# Side-chain preferences of a minibinder against a Bdellovibrio MarR-like protein

The target was a Bdellovibrio protein similar to MarR-family transcriptional regulators, or possibly one domain of it: MAKLFIQDLPSREEVHTSLTTLPVAAEPDSMAVYSNLLFLKVASEIENSLDSLLSKYNLSSGRFMLLFLLRNAPAGLRPSELANQVGVTQATISGLINSLEKAELVVREGHQSDGRSFVIRLAPKGEQAIQDIFPQWYPRIVNFWNVVSNEEKNSLNGLMEKMIQNKSALTPR

The starting design was a 65-residue minibinder: SRQKLRNYRATRRQYRRTLREYRALRREFEAAGPPTGIQQAALDQYEGNLAIYIIFILIYAKRLQ

Backbone model:
Amino acid sequence: MAKLFIQDLPSREEVHTSLTTLPVAAEPDSMAVYSNLLFLKVASEIENSLDSLLSKYNLSSGRFMLLFLLRNAPAGLRPSELANQVGVTQATISGLINSLEKAELVVREGHQSDGRSFVIRLAPKGEQAIQDIFPQWYPRIVNFWNVVSNEEKNSLNGLMEKMIQNKSALTPR
Amino acid sequence: SRQKLRNYRATRRQYRRTLREYRALRREFEAAGPPTGIQQAALDQYEGNLAIYIIFILIYAKRLQ
């Protein structure tokens, strides 16, 4: 999964100045670009906190995503289905599965009699890892969001839902 | 100063790493046939991240002048 690393945020003026050096518009909308960078910075800080927690369990966000996907599919998923759902190469998913299997977080299950491929399922140790991580993750998120009121959260949620409804603008071609 | 230079160098390093990962991912997805909707979404995210890094590189380079 792609991770965006952002150092310190620029000022609105710095954003505007940089946009004038690019072939984007005669008068660039620096407010829209600045708001986008601010949103991404907040998201990156939230992701950094999760990654810090996951590292204590020798997990990456990619491996953790696999555990969560498998928890939601108790019958198991084929490696190709996992690669497709995560958006990674077949080689990458094979490496992630091998790593998780060595850590006893997942198991391979298949049928030798029919010669078919196998599915990957969450192991009990993998379920335990999820149950260990979420109680540590939860207070970090709640405490982070405590700087805004519930009324402000409701307003922010409405704005974000409006933006999601316009998501096709991000992939017109 | 040193903080400005560190920001610039760190951002360039992340851009090059991201570009390398993007190119490898694109080769794999396109070699296996047309990308699926999820595969295309992953490629789009990498492209977006690369564009964001370019903006930050320009800003941080300007600060060094």
């Amino acid at each position: 999964m792609a991770k965006l690393f952002i150092q310190d945020l620029p000022s609105r003026e710095e954003v505007h100045t940089s946009l004038t050096t690019l072939p984007v518009a005669a008068e660039p909308d620096s407010m829209a670009v600045y708001s986008n960078l601010l949103f991404l910075k907040v998201a990156s800080e939230i992701e950094n906190s999760l990654d810090s927690l996951l590292s204590k369990y020798n997990l990456s966000s990619g491996r953790f995503m696999l555990l969560f996907l498998l928890r939601n599919a108790p019958a198991g998923l084929r490696p190709s289905e996992l690669a497709n759902q995560v958006g990674v190469t077949q080689a990458t998913i094979s490496g992630l599965i091998n790593s998780l299997e060595k850590a006893e977080l997942v198991v391979r299950e298949g049928h030798q009699s029919d010669g078919r491929s196998f599915v990957i399922r969450l192991a009990p140790k993998g379920e335990q890892a999820i149950q260990d991580i979420f109680p540590q993750w939860y207070p970090r998120i709640v405490n982070f969001w405590n700087v805004v009121s519930n009324e402000e959260k409701n307003s922010l949620n409405g704005l974000m839902e409006k933006m999601i409804q316009n998501k096709s603008a991000l992939t017109p071609r | 100063s040193r903080q400005k230079l560190r920001n610039y160098r760190a951002t360039r390093r992340q851009y090059r790493r991201t570009l390398r990962e993007y190119r490898a991912l694109r080769r794999e997805f396109e070699a296996a046939g047309p990308p699926t909707g999820i595969q295309q979404a992953a490629l789009d995210q990498y492209e977006g991240n690369l564009a964001i890094y370019i903006i930050f590189i320009l800003i941080y380079a300007k600060r060094l002048q």

The site comprised the target's N-terminal loop (M1 to P10), helical residues including E14, V15, L37 and L40, and a patch from N84 to A91. The binder's second helix supplied most of the interface, while its first helix met the N-terminal loop and target V88 and T89. All structures and binding changes described here were computed by a predictive model rather than measured. Each trial was made from, and compared with, the best design so far.

## Contacts along both binder helices

The first trial combined E28L and Y53F, and predicted binding was far weaker. Binder E28 had rested against target T89, while Y53 had touched target L4 and hydrogen-bonded to the backbone of F5. The variant could not be placed reliably on the target. Losing the tyrosine hydroxyl was a plausible cause, but the two substitutions were not tested separately.

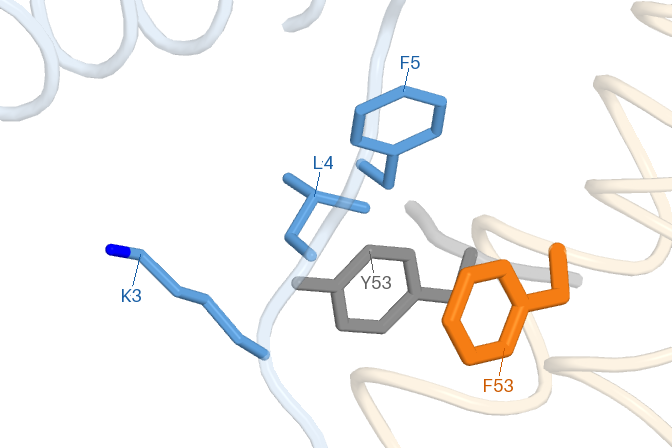
Y53F beside target K3, L4 and F5, with the old side chain gray, the new one orange and target residues blue. The close-ups each come from a single predicted structure, whose polar contacts are dashed; a bond that most other predictions lack is treated as absent in the text.

With R63E, predicted affinity fell sharply. The arginine, near the end of the second helix, had formed a salt bridge with target E14. No dependable complex emerged for the glutamate, which probably turned that attraction into repulsion.

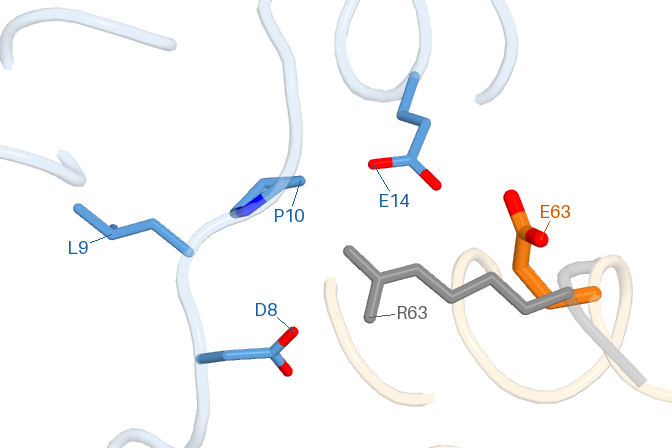
R63E, overlaid on the earlier design's pose, near target D8, P10 and E14.

F29L, in the first helix, left predicted binding about the same. The phenylalanine had lain against target G87, whereas leucine made no consistent contact; elsewhere, binder Q39 gained a hydrogen bond to target N84. The ring appeared dispensable, but the substitution was not kept.

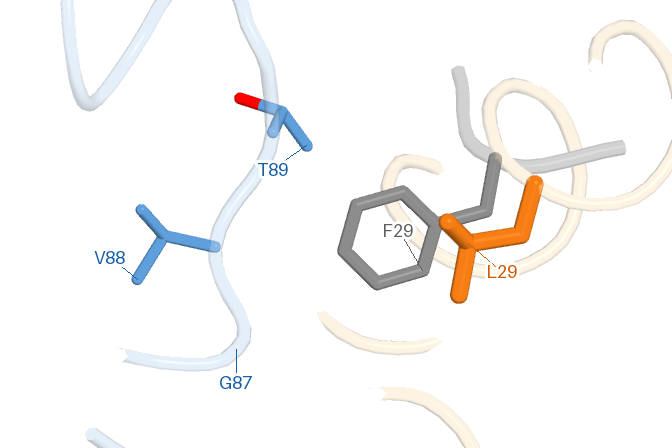
F29L next to target G87, V88 and T89.

## The second helix and the target's hydrophobic surface

I55Y was expected to hurt binding severely. The isoleucine had only grazed target V33 and L37, and with tyrosine the binder's placement became uncertain. A large ring with a polar tip may have been too much for the space beside these nonpolar residues.

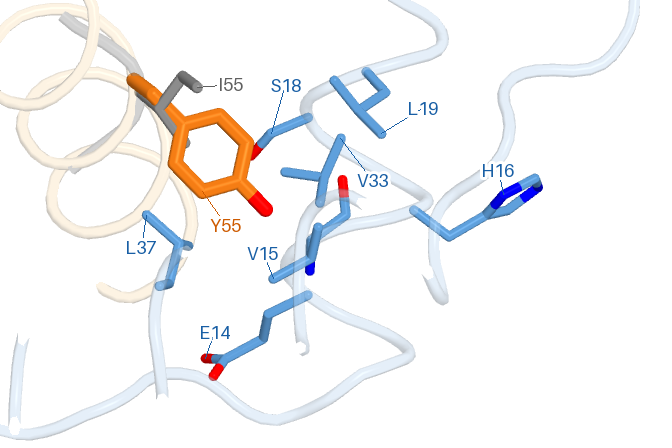
I55Y, superimposed on the earlier design's pose, among target V15, S18, L19, V33 and L37.

Predicted binding was much weaker after I59Q. The isoleucine had sat against target P10, E14 and V15, and the variant had no well-defined binding mode. Covering proline and valine with a polar amide would be expected to cost hydrophobic contact while offering little in return.

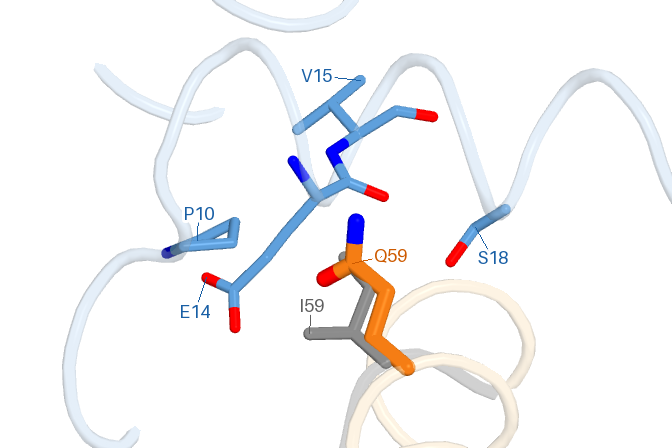
I59Q, laid onto the earlier design's pose, with target P10, E14, V15 and S18.

I55L raised predicted affinity and was carried forward. Leucine kept the light contacts with target V33 and L37 and also brushed S18 and L22. Binder N7 and Y60 lost contact with target Q7, and N7 lost its hydrogen bond to target D8. Leucine is the same size as isoleucine but branches farther from the backbone, which may have improved the fit without the bulk of tyrosine.

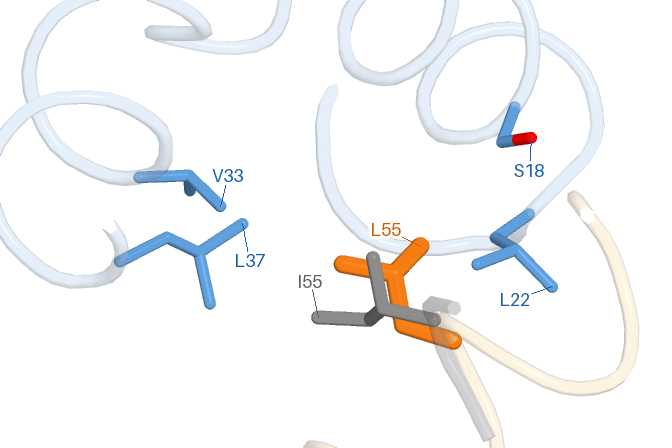
I55L amid target S18, L22, V33 and L37.

## Around the target's N-terminal loop

N49H made no appreciable difference to predicted binding and was set aside. The asparagine had touched target L4, and histidine extended this to A2 and K3. A broader footprint on the loop was therefore not in itself an advantage.

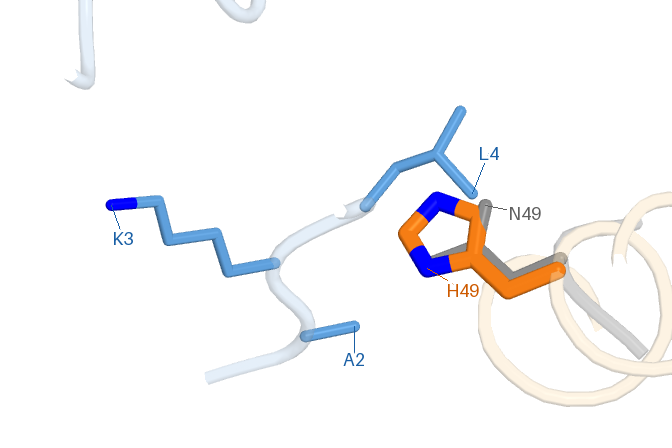
N49H alongside target A2, K3 and L4.

When Q14F was paired with F56N, predicted affinity dropped steeply. Binder Q14 had met target F5 from the first helix, and F56 had covered target I6, P10 and L37 from the second. The new complex was too uncertain to interpret. Asparagine seemed poorly suited to that hydrophobic patch, although Q14F may have contributed.

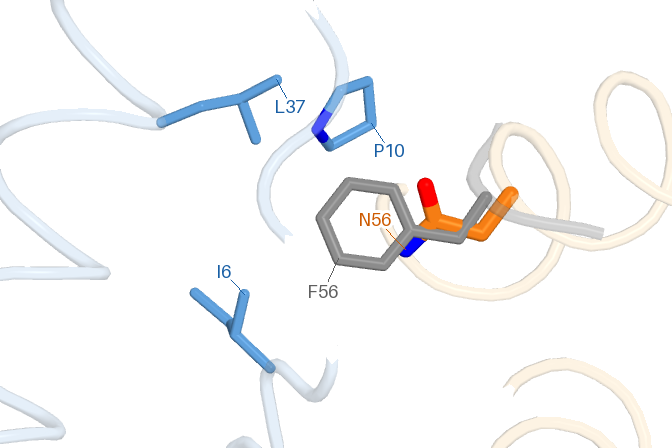
F56N, overlaid on the earlier design's pose, facing target I6, P10 and L37.

F56L made predicted binding far stronger and joined I55L in the best design so far. Leucine retained target I6 and P10 but no longer reached L37, while binder N7 and Y60 regained contact with target Q7. A smaller side chain that was still hydrophobic may have let the binder settle more comfortably against the loop.

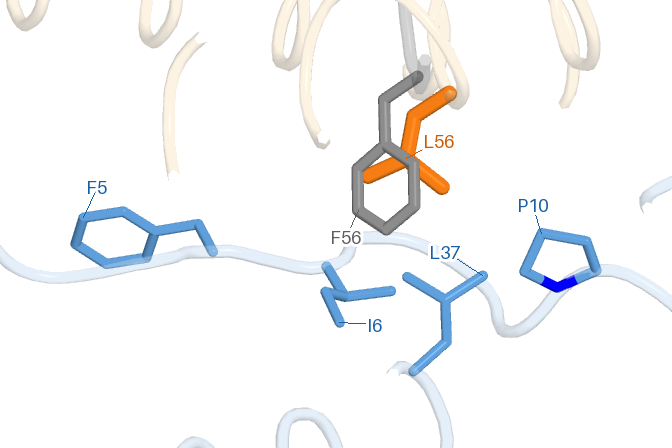
F56L with target F5, I6, P10 and L37.

Together, F29N and Y53W were expected to hurt binding greatly. Binder F29 had by then lain against target T89, but asparagine found no stable partner. Tryptophan contacted target L4 and F5 without the tyrosine's hydrogen bonds to the backbone of K3 and F5. Binder Q14 and N49 also lost target F5 and L4, respectively. As in the first trial, the result suggested a role for the Y53 hydroxyl without isolating it.

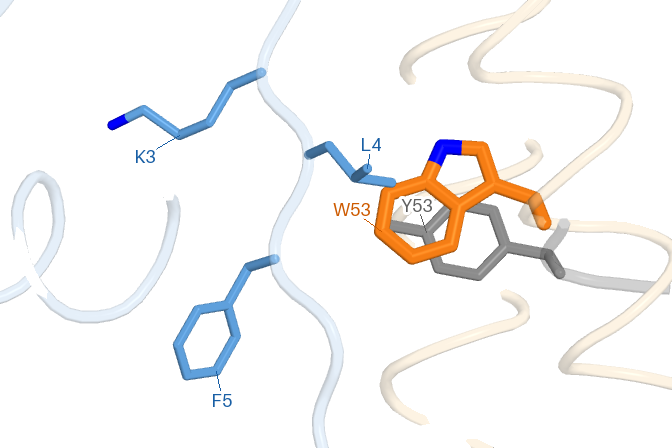
Y53W against target K3, L4 and F5.

Predicted affinity held roughly steady with Q14L and F29L, and neither was retained. Binder L14 met target F5 and L29 met target T89, just as the residues they replaced had done. Both first-helix positions seemed to tolerate a medium-sized aliphatic side chain.

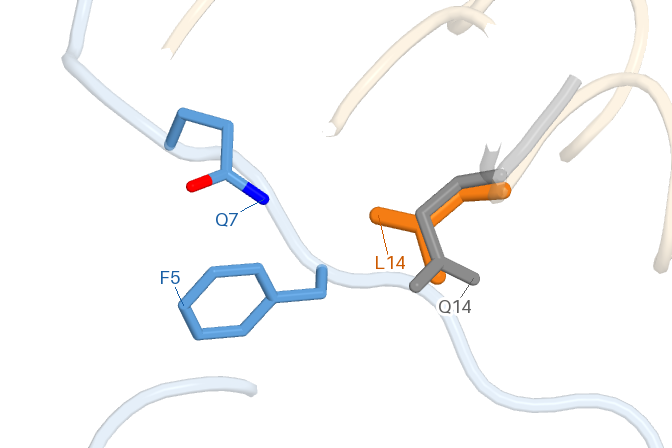
Q14L near target F5 and Q7.

I52R brought a large fall in predicted affinity. The isoleucine, in the middle of the second helix, had nestled against target L4 and L37. The variant yielded no trustworthy arrangement, plausibly because a long, charged side chain is costly to bury among leucines.

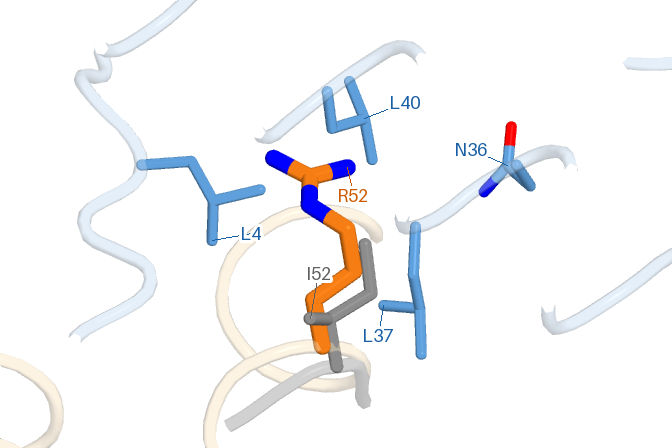
I52R, superimposed on the earlier design's pose, among target L4, N36, L37 and L40.

## The interface rim and its link to the center

The combination of Q14N and A42N strengthened predicted binding, and both were carried forward. Binder N14 preserved the contact with target F5. Early in the second helix, A42 had scarcely reached target G87, whereas N42 hydrogen-bonded to its backbone, and binder I38 gained contact with target Q85. Glycine leaves its backbone accessible to an amide, so the new bond offered a reasonable explanation, though the share due to each substitution remained unknown.

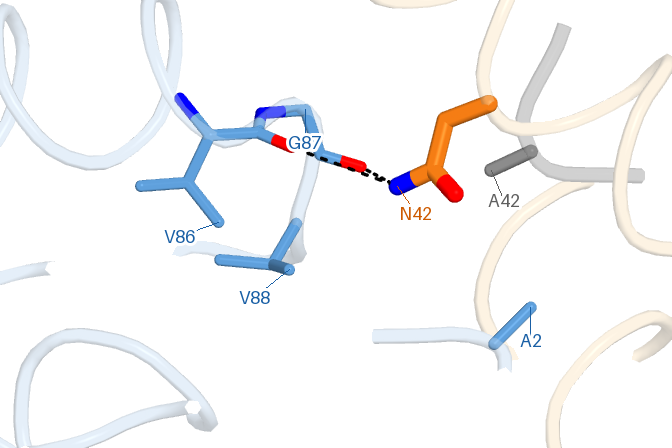
A42N beside target A2, V86, G87 and V88.

With N49H and L58D, predicted binding was essentially unchanged, and the pair was not adopted. Histidine again added target A2 and K3 to the contact with L4. Binder position 58 exchanged a nonpolar contact with target L22 for a hydrogen bond to S18, while binder I52 lost target L40. These changes may have been individually minor or may have offset one another.

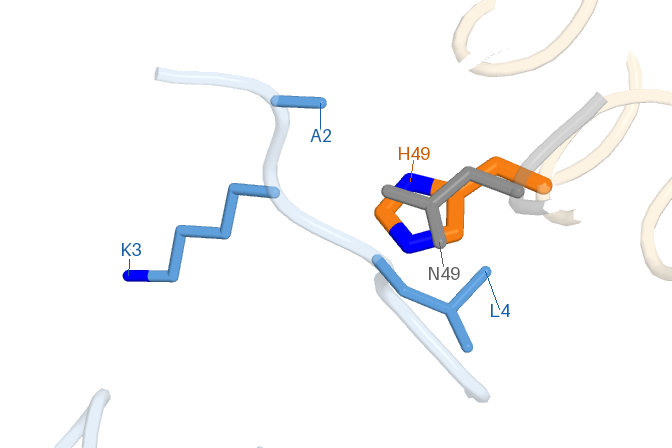
N49H next to target A2, K3 and L4.

E28Q with L56M lowered predicted affinity. Binder Q28 stayed against target T89 but lacked the hydrogen bond that E28 by then made to the backbone of target Q90. Methionine kept target P10 and traded I6 for L37. Target D8 gained a hydrogen bond from binder N7 but lost its salt bridge with binder R63. Either substitution could have been responsible.

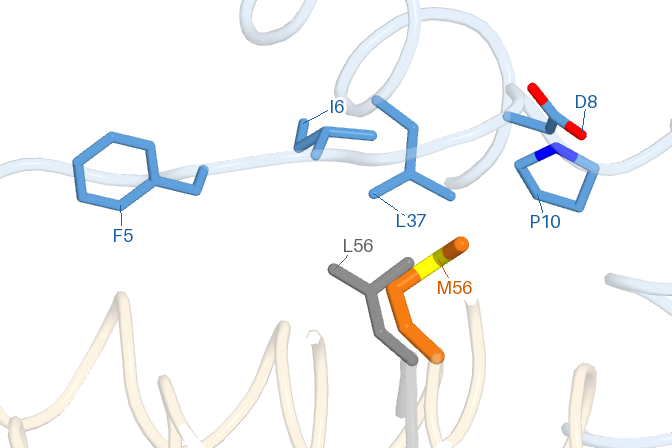
L56M with target I6, D8, P10 and L37.

E28N alone gave weaker predicted binding. Asparagine still touched target T89 but, like glutamine, made no bond to the Q90 backbone. Binder L25 lost target V88, and target G87 lost binder F29 while gaining Q39. Since neither amide reproduced the bond, the glutamate's carboxylate probably mattered, and not simply its length.

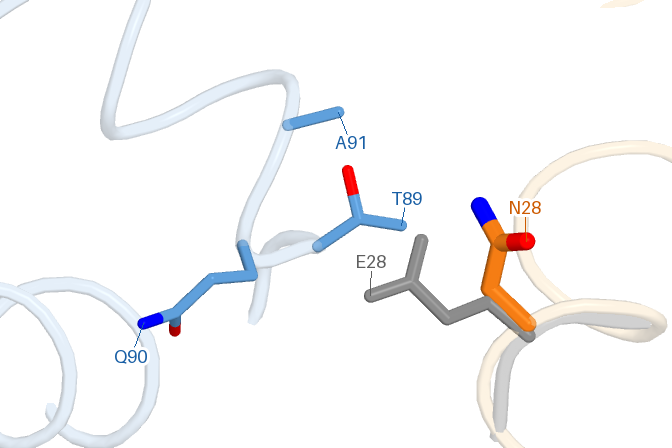
E28N near target T89, Q90 and A91.

## The interface as a whole

The best design overall carried Q14N, A42N, I55L and F56L, and its predicted binding was far stronger than that of the start, with a confidently modelled interface.

Its sequence was: SRQKLRNYRATRRNYRRTLREYRALRREFEAAGPPTGIQQANLDQYEGNLAIYILLILIYAKRLQ

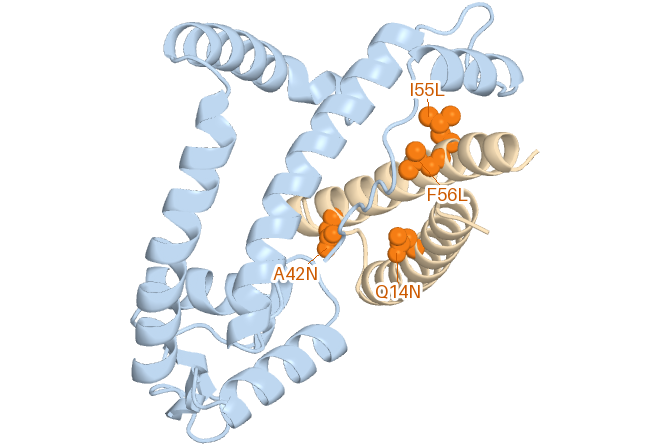
The final complex, with the target pale blue, the binder pale orange and the side chains that differ from the start as orange spheres.

The predictions favored an aliphatic center on the binder's second helix: isoleucine at 52 against target L4, L37 and L40, leucine at 55 near V33 and L37, leucine at 56 against I6 and P10, and isoleucine at 59 against P10 and V15. Shape appeared to matter alongside hydrophobicity, since leucine outperformed isoleucine at 55 and phenylalanine at 56.

Around this center, they favored polar side chains with specific target partners: arginine at 63 for D8 and E14, and glutamate at 28 for the Q90 backbone. Tyrosine at 53 for the K3 and F5 backbone, and asparagine at 42 for the G87 backbone, were supported only by paired substitutions. Binder positions 14, 29, 49 and 58 accepted some variation. The clearest features to avoid were a charged side chain at 52, an aromatic ring at 55 or 56, a polar amide at 59 and an acid at 63.